Swapping residues on a nanobody against an Enterococcus PTS fructose transporter subunit IIB

The surface covered by this nanobody was mostly helical, with loops around its rim. It offered a row of acidic side chains, a pair of lysines and a small hydrophobic patch, close to both ends of the chain. The target was subunit IIB of a PTS fructose transporter from Enterococcus.

Target sequence: MTKIVAVTACIAGIAHTYMAKANLEKFAKKKGLDIKVETQGAMGIENKLSISDVSEADVVIFAVDTNVSERGRFDGKPILTVGTSEVVKDGEETIDEAIALINK

Starting nanobody: QVQLQESGGGLVQPGGSLRLSCAASGFTFSDYAMSWVRQAPGEGREWVSSIGSKGRNTYYADSVKGRFTIARDNVKNTLYLLMDSLKSDDTAVYYCARVSYTNLGKYDSWGQGTQVTVSS

The two are predicted to dock like this:
């Protein structure tokens, strides 16, 4: 099955981080995709992606407004990087963009 | 049953323009990202362009960027490819393809294709 992993991280306030996570989950589910979303913020890393989560993923989404902590975990994976506001505004198009990245 | 039917191909001179159309039926068109893929004689299929399900984000192969425009009409269930400044290298059968969300890297439906020939 298709598997997406994502990291959300926001400088300005925690709400965008969680709203981006919720939108990614909603639209991945709508399209029948598996997704796991880690959040990174002032309170640290939540729902941290395991080595096997990343290894099994077909594509990685960074929905971020700042640097991703422990970015080395994702070396060698196809990565889409977008801002958190774009994901909140357009989560469905973000999913489509990640799929387009690996359909090339 | 999913159906995709391309039209609008033909013979044009270098520097000319064409508009390809793809009529979609048998599925909720506005829920699917779509692509144009082309195949020149004796070659494998080459991705040309993709568009998100709502039409806000578009993506192009480097070989066509700036010359081709992908668009969709989710009311008429139609995908388009506007091709400008055509070159002989653009000669190919052009296919409309529906993106698979369950089998990434693949398309789960294809049209029959429309021939585009660029020749002086």
């Amino acid at each position: 099955m298709t598997k997406i992993v994502a990291v959300t991280a926001c400088i300005a306030g925690i709400a965008h981080t969680y709203m981006a996570k919720a939108n990614l989950e909603k639209f991945a589910k709508k399209k029948g995709l598996d997704i796991k979303v880690e959040t990174q913020g002032a309170m640290g890393i939540e729902n941290k992606l395991s080595i096997s989560d990343v290894s099994e993923a077909d594509v990685v989404i960074f929905a971020v407004d700042t640097n991703v902590s422990e970015r080395g975990r994702f070396d060698g994976k196809p990565i889409l990087t977008v801002g958190t506001s774009e994901v909140v505004k357009d989560g469905e198009e973000t999913i489509d963009e990640a799929i387009a990245l690996i359909n090339k | 049953q999913v159906q995709l039917q391309e039209s609008g191909g033909g013979l044009v001179q270098p520097g000319g323009s064409l508009r390809l159309s793809c009529a979609a039926s048998g599925f909720t068109f506005s829920d699917y990202a779509m692509s144009w893929v082309r195949q020149a004689p004796g070659e494998g299929r080459e991705w040309v362009s993709s568009i998100g399900s709502k039409g806000r984000n578009t993506y192009y192969a480097d070989s066509v960027k700036g010359r081709f425009t992908i668009a969709r009409d989710n009311v008429k269930n139609t995908l388009y490819l506007l091709m400008d400044s055509l070159k002989s290298d653009d000669t190919a059968v052009y296919y409309c393809a529906r993106v698979s969300y369950t089998n990434l890297g693949k398309y789960d439906s294809w049209g029959q294709g429309t021939q585009v020939t660029v020749s002086s």

Residues are numbered sequentially along each chain, without an antibody numbering scheme. Every structure and every effect on binding here came from computation, and none was measured.

At the start, the binder's CDR2 loop faced the target's acidic D90, E92, E93, D96 and E97. CDR1 met target K30 and K31, while CDR3 lay across target I99, I102 and N103. Each mutant was made from, and compared with, the best design so far, called the current lead.

Mutant 1. The predicted effect of S53→M on binding was strongly negative. The CDR2 serine had hydrogen-bonded to target E92 and D96, and with methionine the nanobody could not be placed reliably. A longer side chain with no hydroxyl probably suited those carboxylates poorly.

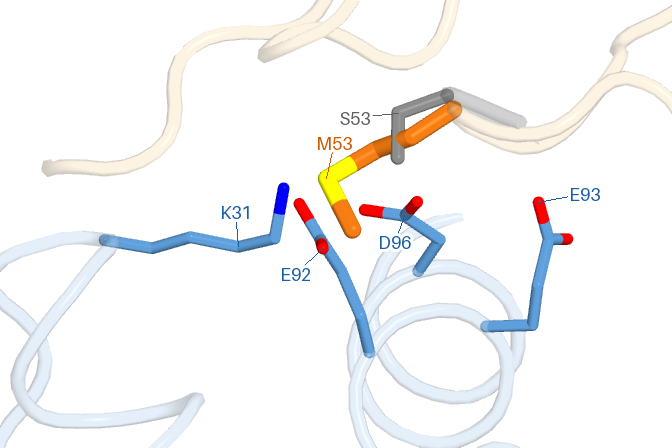
S53→M laid onto the earlier pose, with the old side chain in gray, the new one in orange and target K31, E92, E93 and D96 in blue. In every panel, a dashed line is a polar contact in that particular model; the text goes by what most predictions agree on, which may be fewer bonds.

Mutant 2. The computed guess was that S53→K greatly weakened binding. Lysine looks like a natural partner for target E92 and D96, yet no dependable complex emerged. Taken with the methionine result, this suggested that size mattered more here than complementary charge.

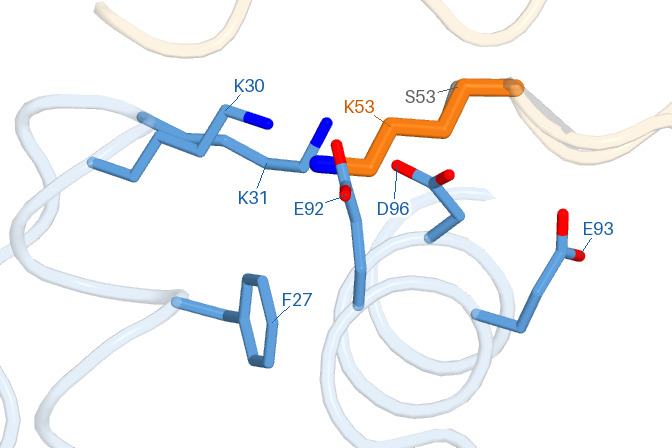
S53→K overlaid on the earlier pose, near target K30, K31, E92 and D96.

Mutant 3. Y107→F was worth a look, because it severely impaired predicted binding. This CDR3 tyrosine had rested against target N103, and removing just its hydroxyl left the binding mode uncertain. That packing contact alone did not explain so large a loss.

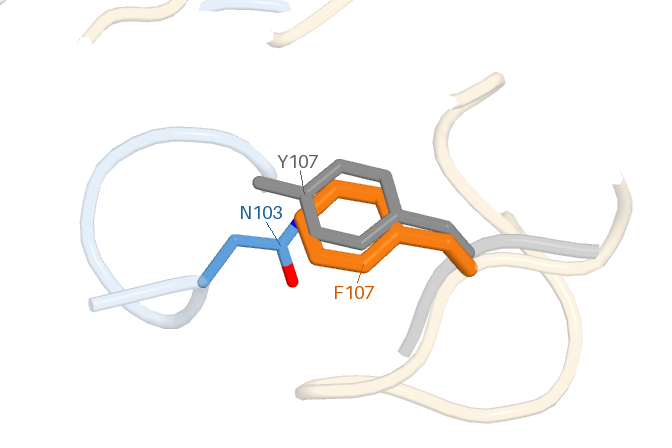
Y107→F beside target N103.

Mutant 4. L104→Q/G105→Q sharply weakened modelled binding. In CDR3, L104 had leaned on target D58, I99 and I102, while G105 made a backbone hydrogen bond to target N103. The mutant found no convincing fit. A polar amide beside the isoleucines or crowding at the former glycine could have been responsible.

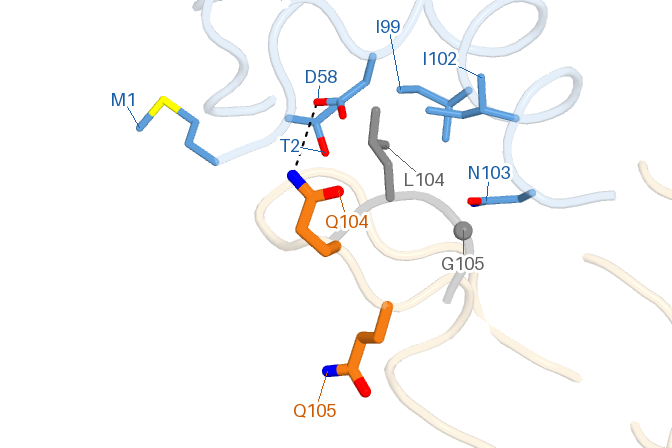
L104→Q/G105→Q with target D58, I99, I102 and N103.

Mutant 5. Against the target, S53→H/G105→N made for a far worse predicted binder. Both swaps enlarged small residues that had formed hydrogen bonds, S53 with target E92 and D96, and G105 with target N103. No reliable arrangement was found, and either swap might have been the cause.

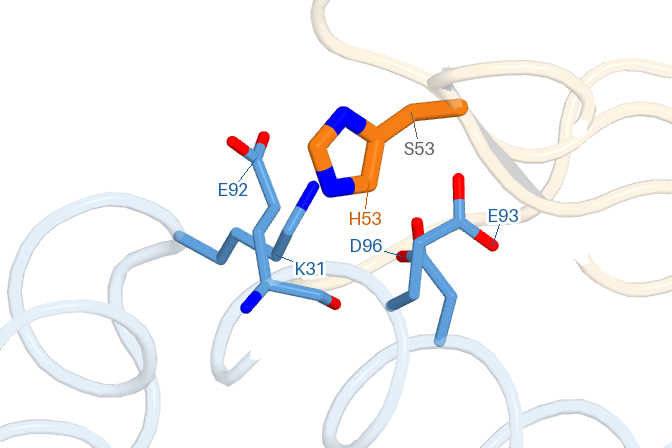
S53→H superimposed on the earlier pose, among target K31, E92, E93 and D96.

Mutant 6. The computed effect of Y101→L/L104→V on binding was heavily negative. Binder Y101 had hydrogen-bonded to target K31 and D96 and, like L104, touched target I99. The mutant's placement was uncertain, but leucine lacks tyrosine's hydroxyl and valine has less reach than leucine, so both CDR3 sites may have suffered.

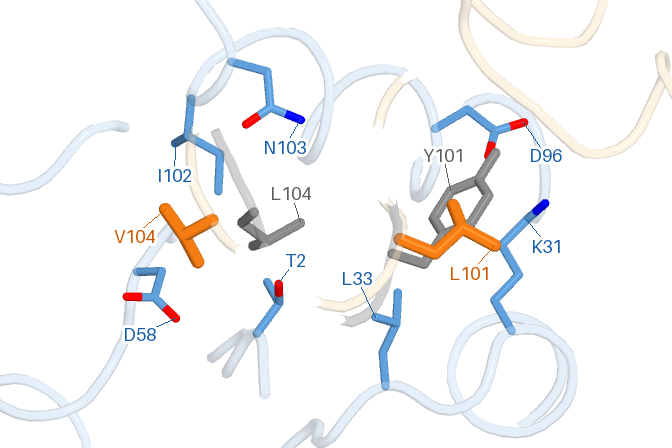
Y101→L/L104→V with target K31, L33, D58, D96 and I102.

Mutant 7. The expectation from modelling was that G52→T greatly strengthened binding. The CDR2 glycine had only grazed target E93 and D96, whereas threonine packed against both and hydrogen-bonded to E93. Filling that space with a small polar side chain apparently outweighed the packing lost between binder R56 and target D90, and between binder Y59 and target E97. This mutant became the current lead.

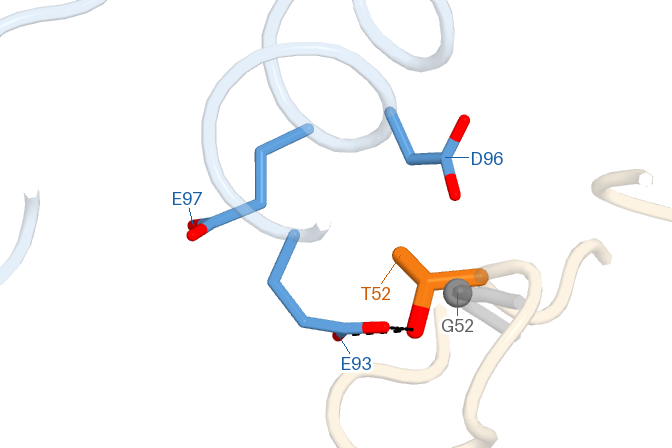
G52→T next to target E93, D96 and E97.

Mutant 8. A33→H/Y107→H merited a look, because it badly impaired computed binding. In the current lead, A33 of CDR1 lightly brushed target D96, and Y107 hydrogen-bonded to the backbone of target N103. The two histidines gave no trustworthy complex, perhaps through crowding at the first site or loss of the bond at the second.

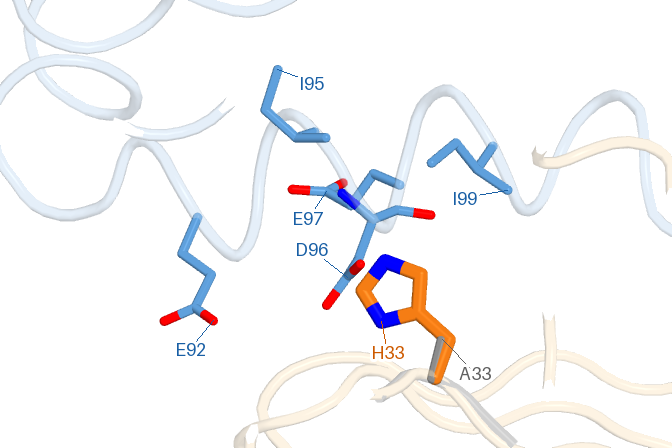
A33→H laid onto the earlier pose, near target E92, D96 and I99.

Mutant 9. Y101→L on its own greatly weakened predicted binding. The tyrosine had hydrogen-bonded to target K31 and D96 while packing against target K31, L33 and I99. Leucine left the nanobody without a clear position, suggesting that hydrophobicity alone could not replace a ring tipped with a hydroxyl.

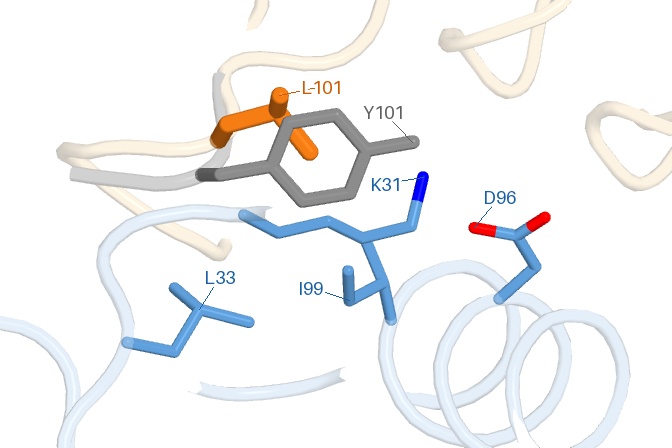
Y101→L among target K31, L33, D96 and I99.

Mutant 10. T52→R made for a much worse binder in the prediction. Threonine had fitted against target E93 and D96, and the arginine version could not be positioned with any certainty. As at neighboring binder position 53, a favorable charge seemed unable to make up for a long side chain.

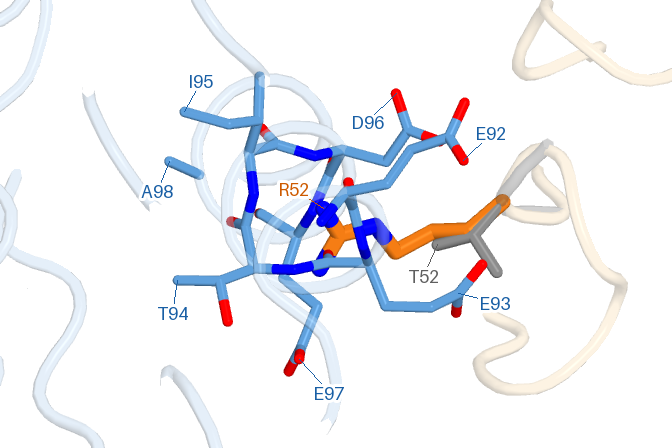
T52→R overlaid on the earlier pose, by target E92, E93, D96 and E97.

Mutant 11. The modelled effect of D31→E/G105→Y on binding was strongly negative. In CDR1, glutamate kept the backbone hydrogen bond to target K31 but lost aspartate's salt bridge to target K30. In CDR3, tyrosine made no lasting contact where glycine had bonded to target N103. Binder R56 and V99 also lost contacts, so the damage could not be assigned to one swap.

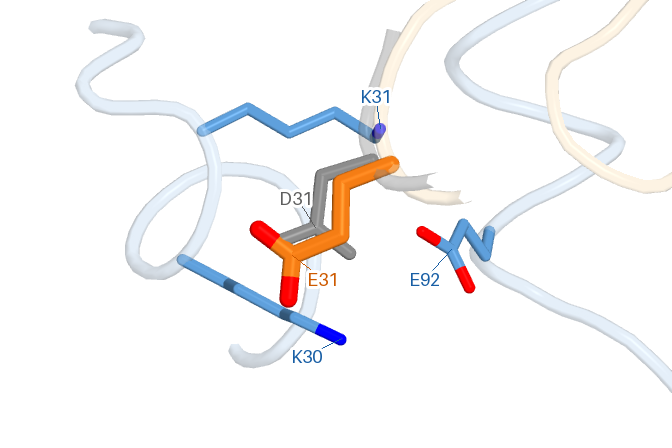
D31→E with target K30, K31 and E92.

Mutant 12. The computed guess was that N103→R/Y107→F weakened binding. Binder position 103 hardly reached target T2 with either side chain. Phenylalanine lost tyrosine's hydrogen bond to the backbone of target N103, and binder V99 and L104 each lost a packing contact. Given mutant 3, the missing hydroxyl was the likelier cause.

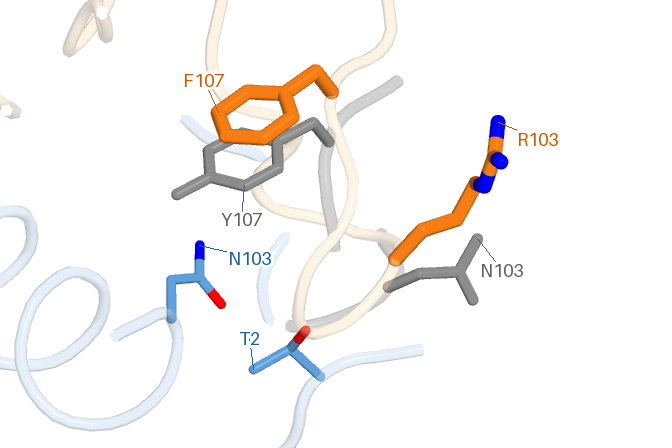
N103→R/Y107→F near target T2 and N103.

Mutant 13. N57→S/L104→P was worth a look, because it improved predicted binding. In CDR2, serine hydrogen-bonded to target E97, where asparagine had bonded to E93. Neighboring R56 traded its salt bridge with target D90 for one with E97 and gained a hydrogen bond to target T94. Proline kept leucine's contacts with target T2 and D58 but gave up L33, I99 and I102. The rearranged CDR2 bonds may have offset that loss, though neither swap was tested alone. Both entered the current lead.

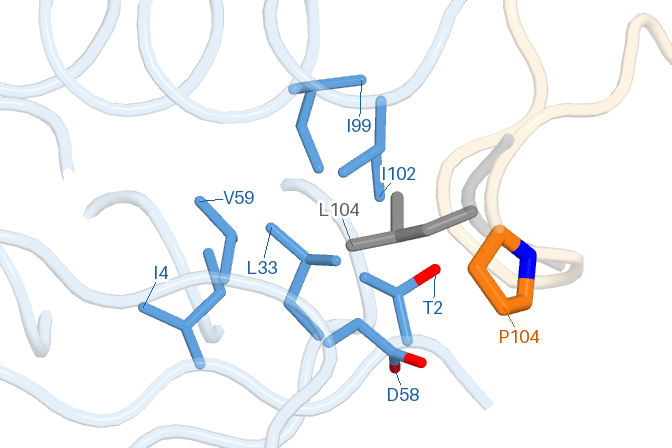
L104→P with target T2, L33, D58, I99 and I102.

Mutant 14. A33→I/R56→K strengthened modelled binding. Isoleucine kept alanine's contact with target D96 and also reached I99, plausibly adding useful hydrophobic packing. Lysine formed a salt bridge with target D90, giving up arginine's bonds to target E86, E93, T94 and E97, while binder S57 gained hydrogen bonds to E93. The contributions could not be separated, and both swaps were carried forward.

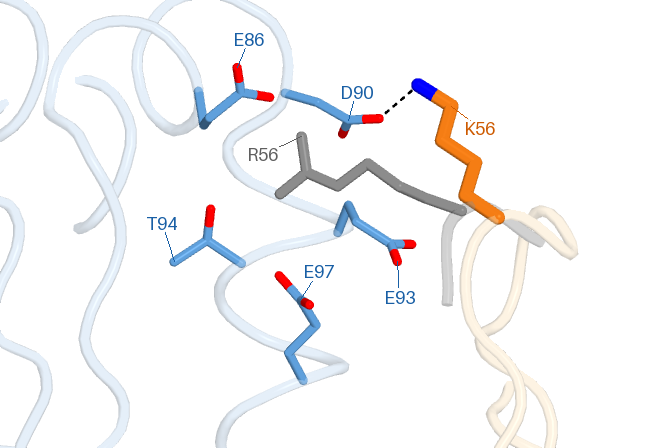
R56→K among target E86, D90, E93, T94 and E97.

Mutant 15. Against the target, Y101→L/T102→S made for a worse predicted binder. Leucine still touched target K31 but lost the hydrogen bond to D96 and the packing against L33, D96 and I99. Binder D31 also lost its salt bridge to target K30. Serine preserved backbone pairing with target T2 and extended it to M1, so the tyrosine swap was the stronger suspect, in line with mutant 9.

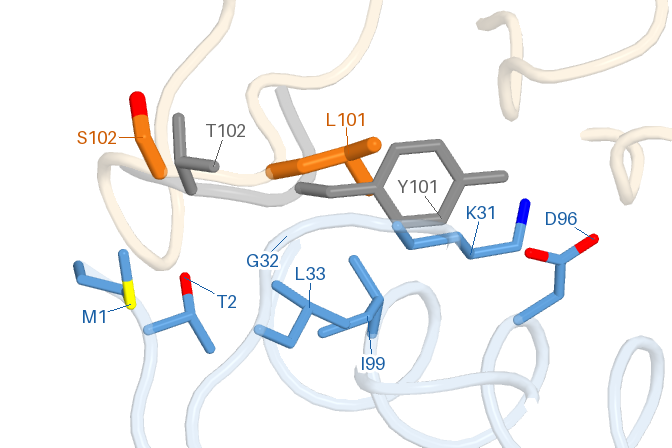
Y101→L/T102→S with target M1, T2, K31, L33, D96 and I99.

Mutant 16. The predicted effect of N103→L on binding was roughly neutral. This CDR3 position only skimmed target T2 before and after, which probably left its chemistry with little influence. The current lead stayed as it was.

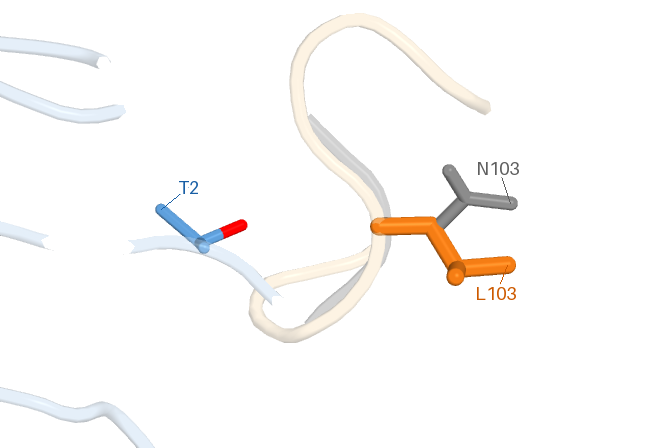
N103→L beside target T2.

Mutant 17. The expectation from modelling was that Y101→R/N103→S weakened binding. Arginine lost tyrosine's contacts with target L33, D96 and I99, and put a positive charge near target K31. Binder T102 shifted its backbone pairing from target T2 to M1. Serine remained at the fringe of the interface, so arginine was the likelier source of the loss.

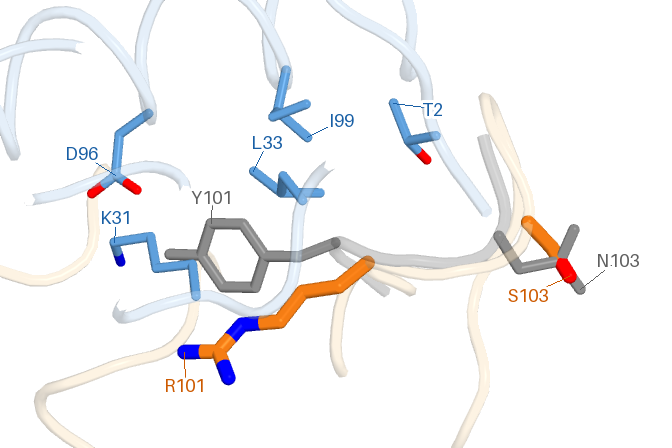
Y101→R/N103→S with target T2, K31, L33, D96 and I99.

The best design overall was mutant 14, which carried A33→I/G52→T/R56→K/N57→S/L104→P. It was predicted to bind far better than the start, with a confidently modelled interface.

Final nanobody: QVQLQESGGGLVQPGGSLRLSCAASGFTFSDYIMSWVRQAPGEGREWVSSITSKGKSTYYADSVKGRFTIARDNVKNTLYLLMDSLKSDDTAVYYCARVSYTNPGKYDSWGQGTQVTVSS

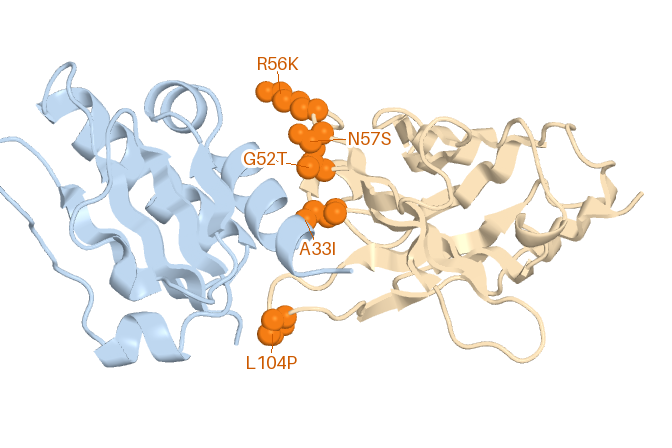
The whole final complex, with the target in pale blue, the binder in pale orange and the side chains that differ from the start as orange spheres.

Against the target's acidic helix, the predictions favored small hydroxyl-bearing residues in CDR2. Binder T52 and S53 engaged target E93 and D96, and S57 joined them as part of a paired swap. Positive charge fitted at binder K54 and K56, which reached target E92 and D90, but long side chains at 52 or 53 fared poorly even when positively charged.

Elsewhere, the predictions favored keeping two binder tyrosines: Y101, which linked the hydrophobic patch to target D96, and Y107, which bonded to target N103. The best design also paired binder D31 with target K30, binder I33 with target I99, and the backbone of binder T102 with target T2. Binder position 103 tolerated leucine, and 104 accepted proline alongside N57→S. The changes to avoid were replacing either tyrosine and adding bulk beyond T52 or S53. Enlarging binder G105 also looked risky, although it was only ever tried with a second swap.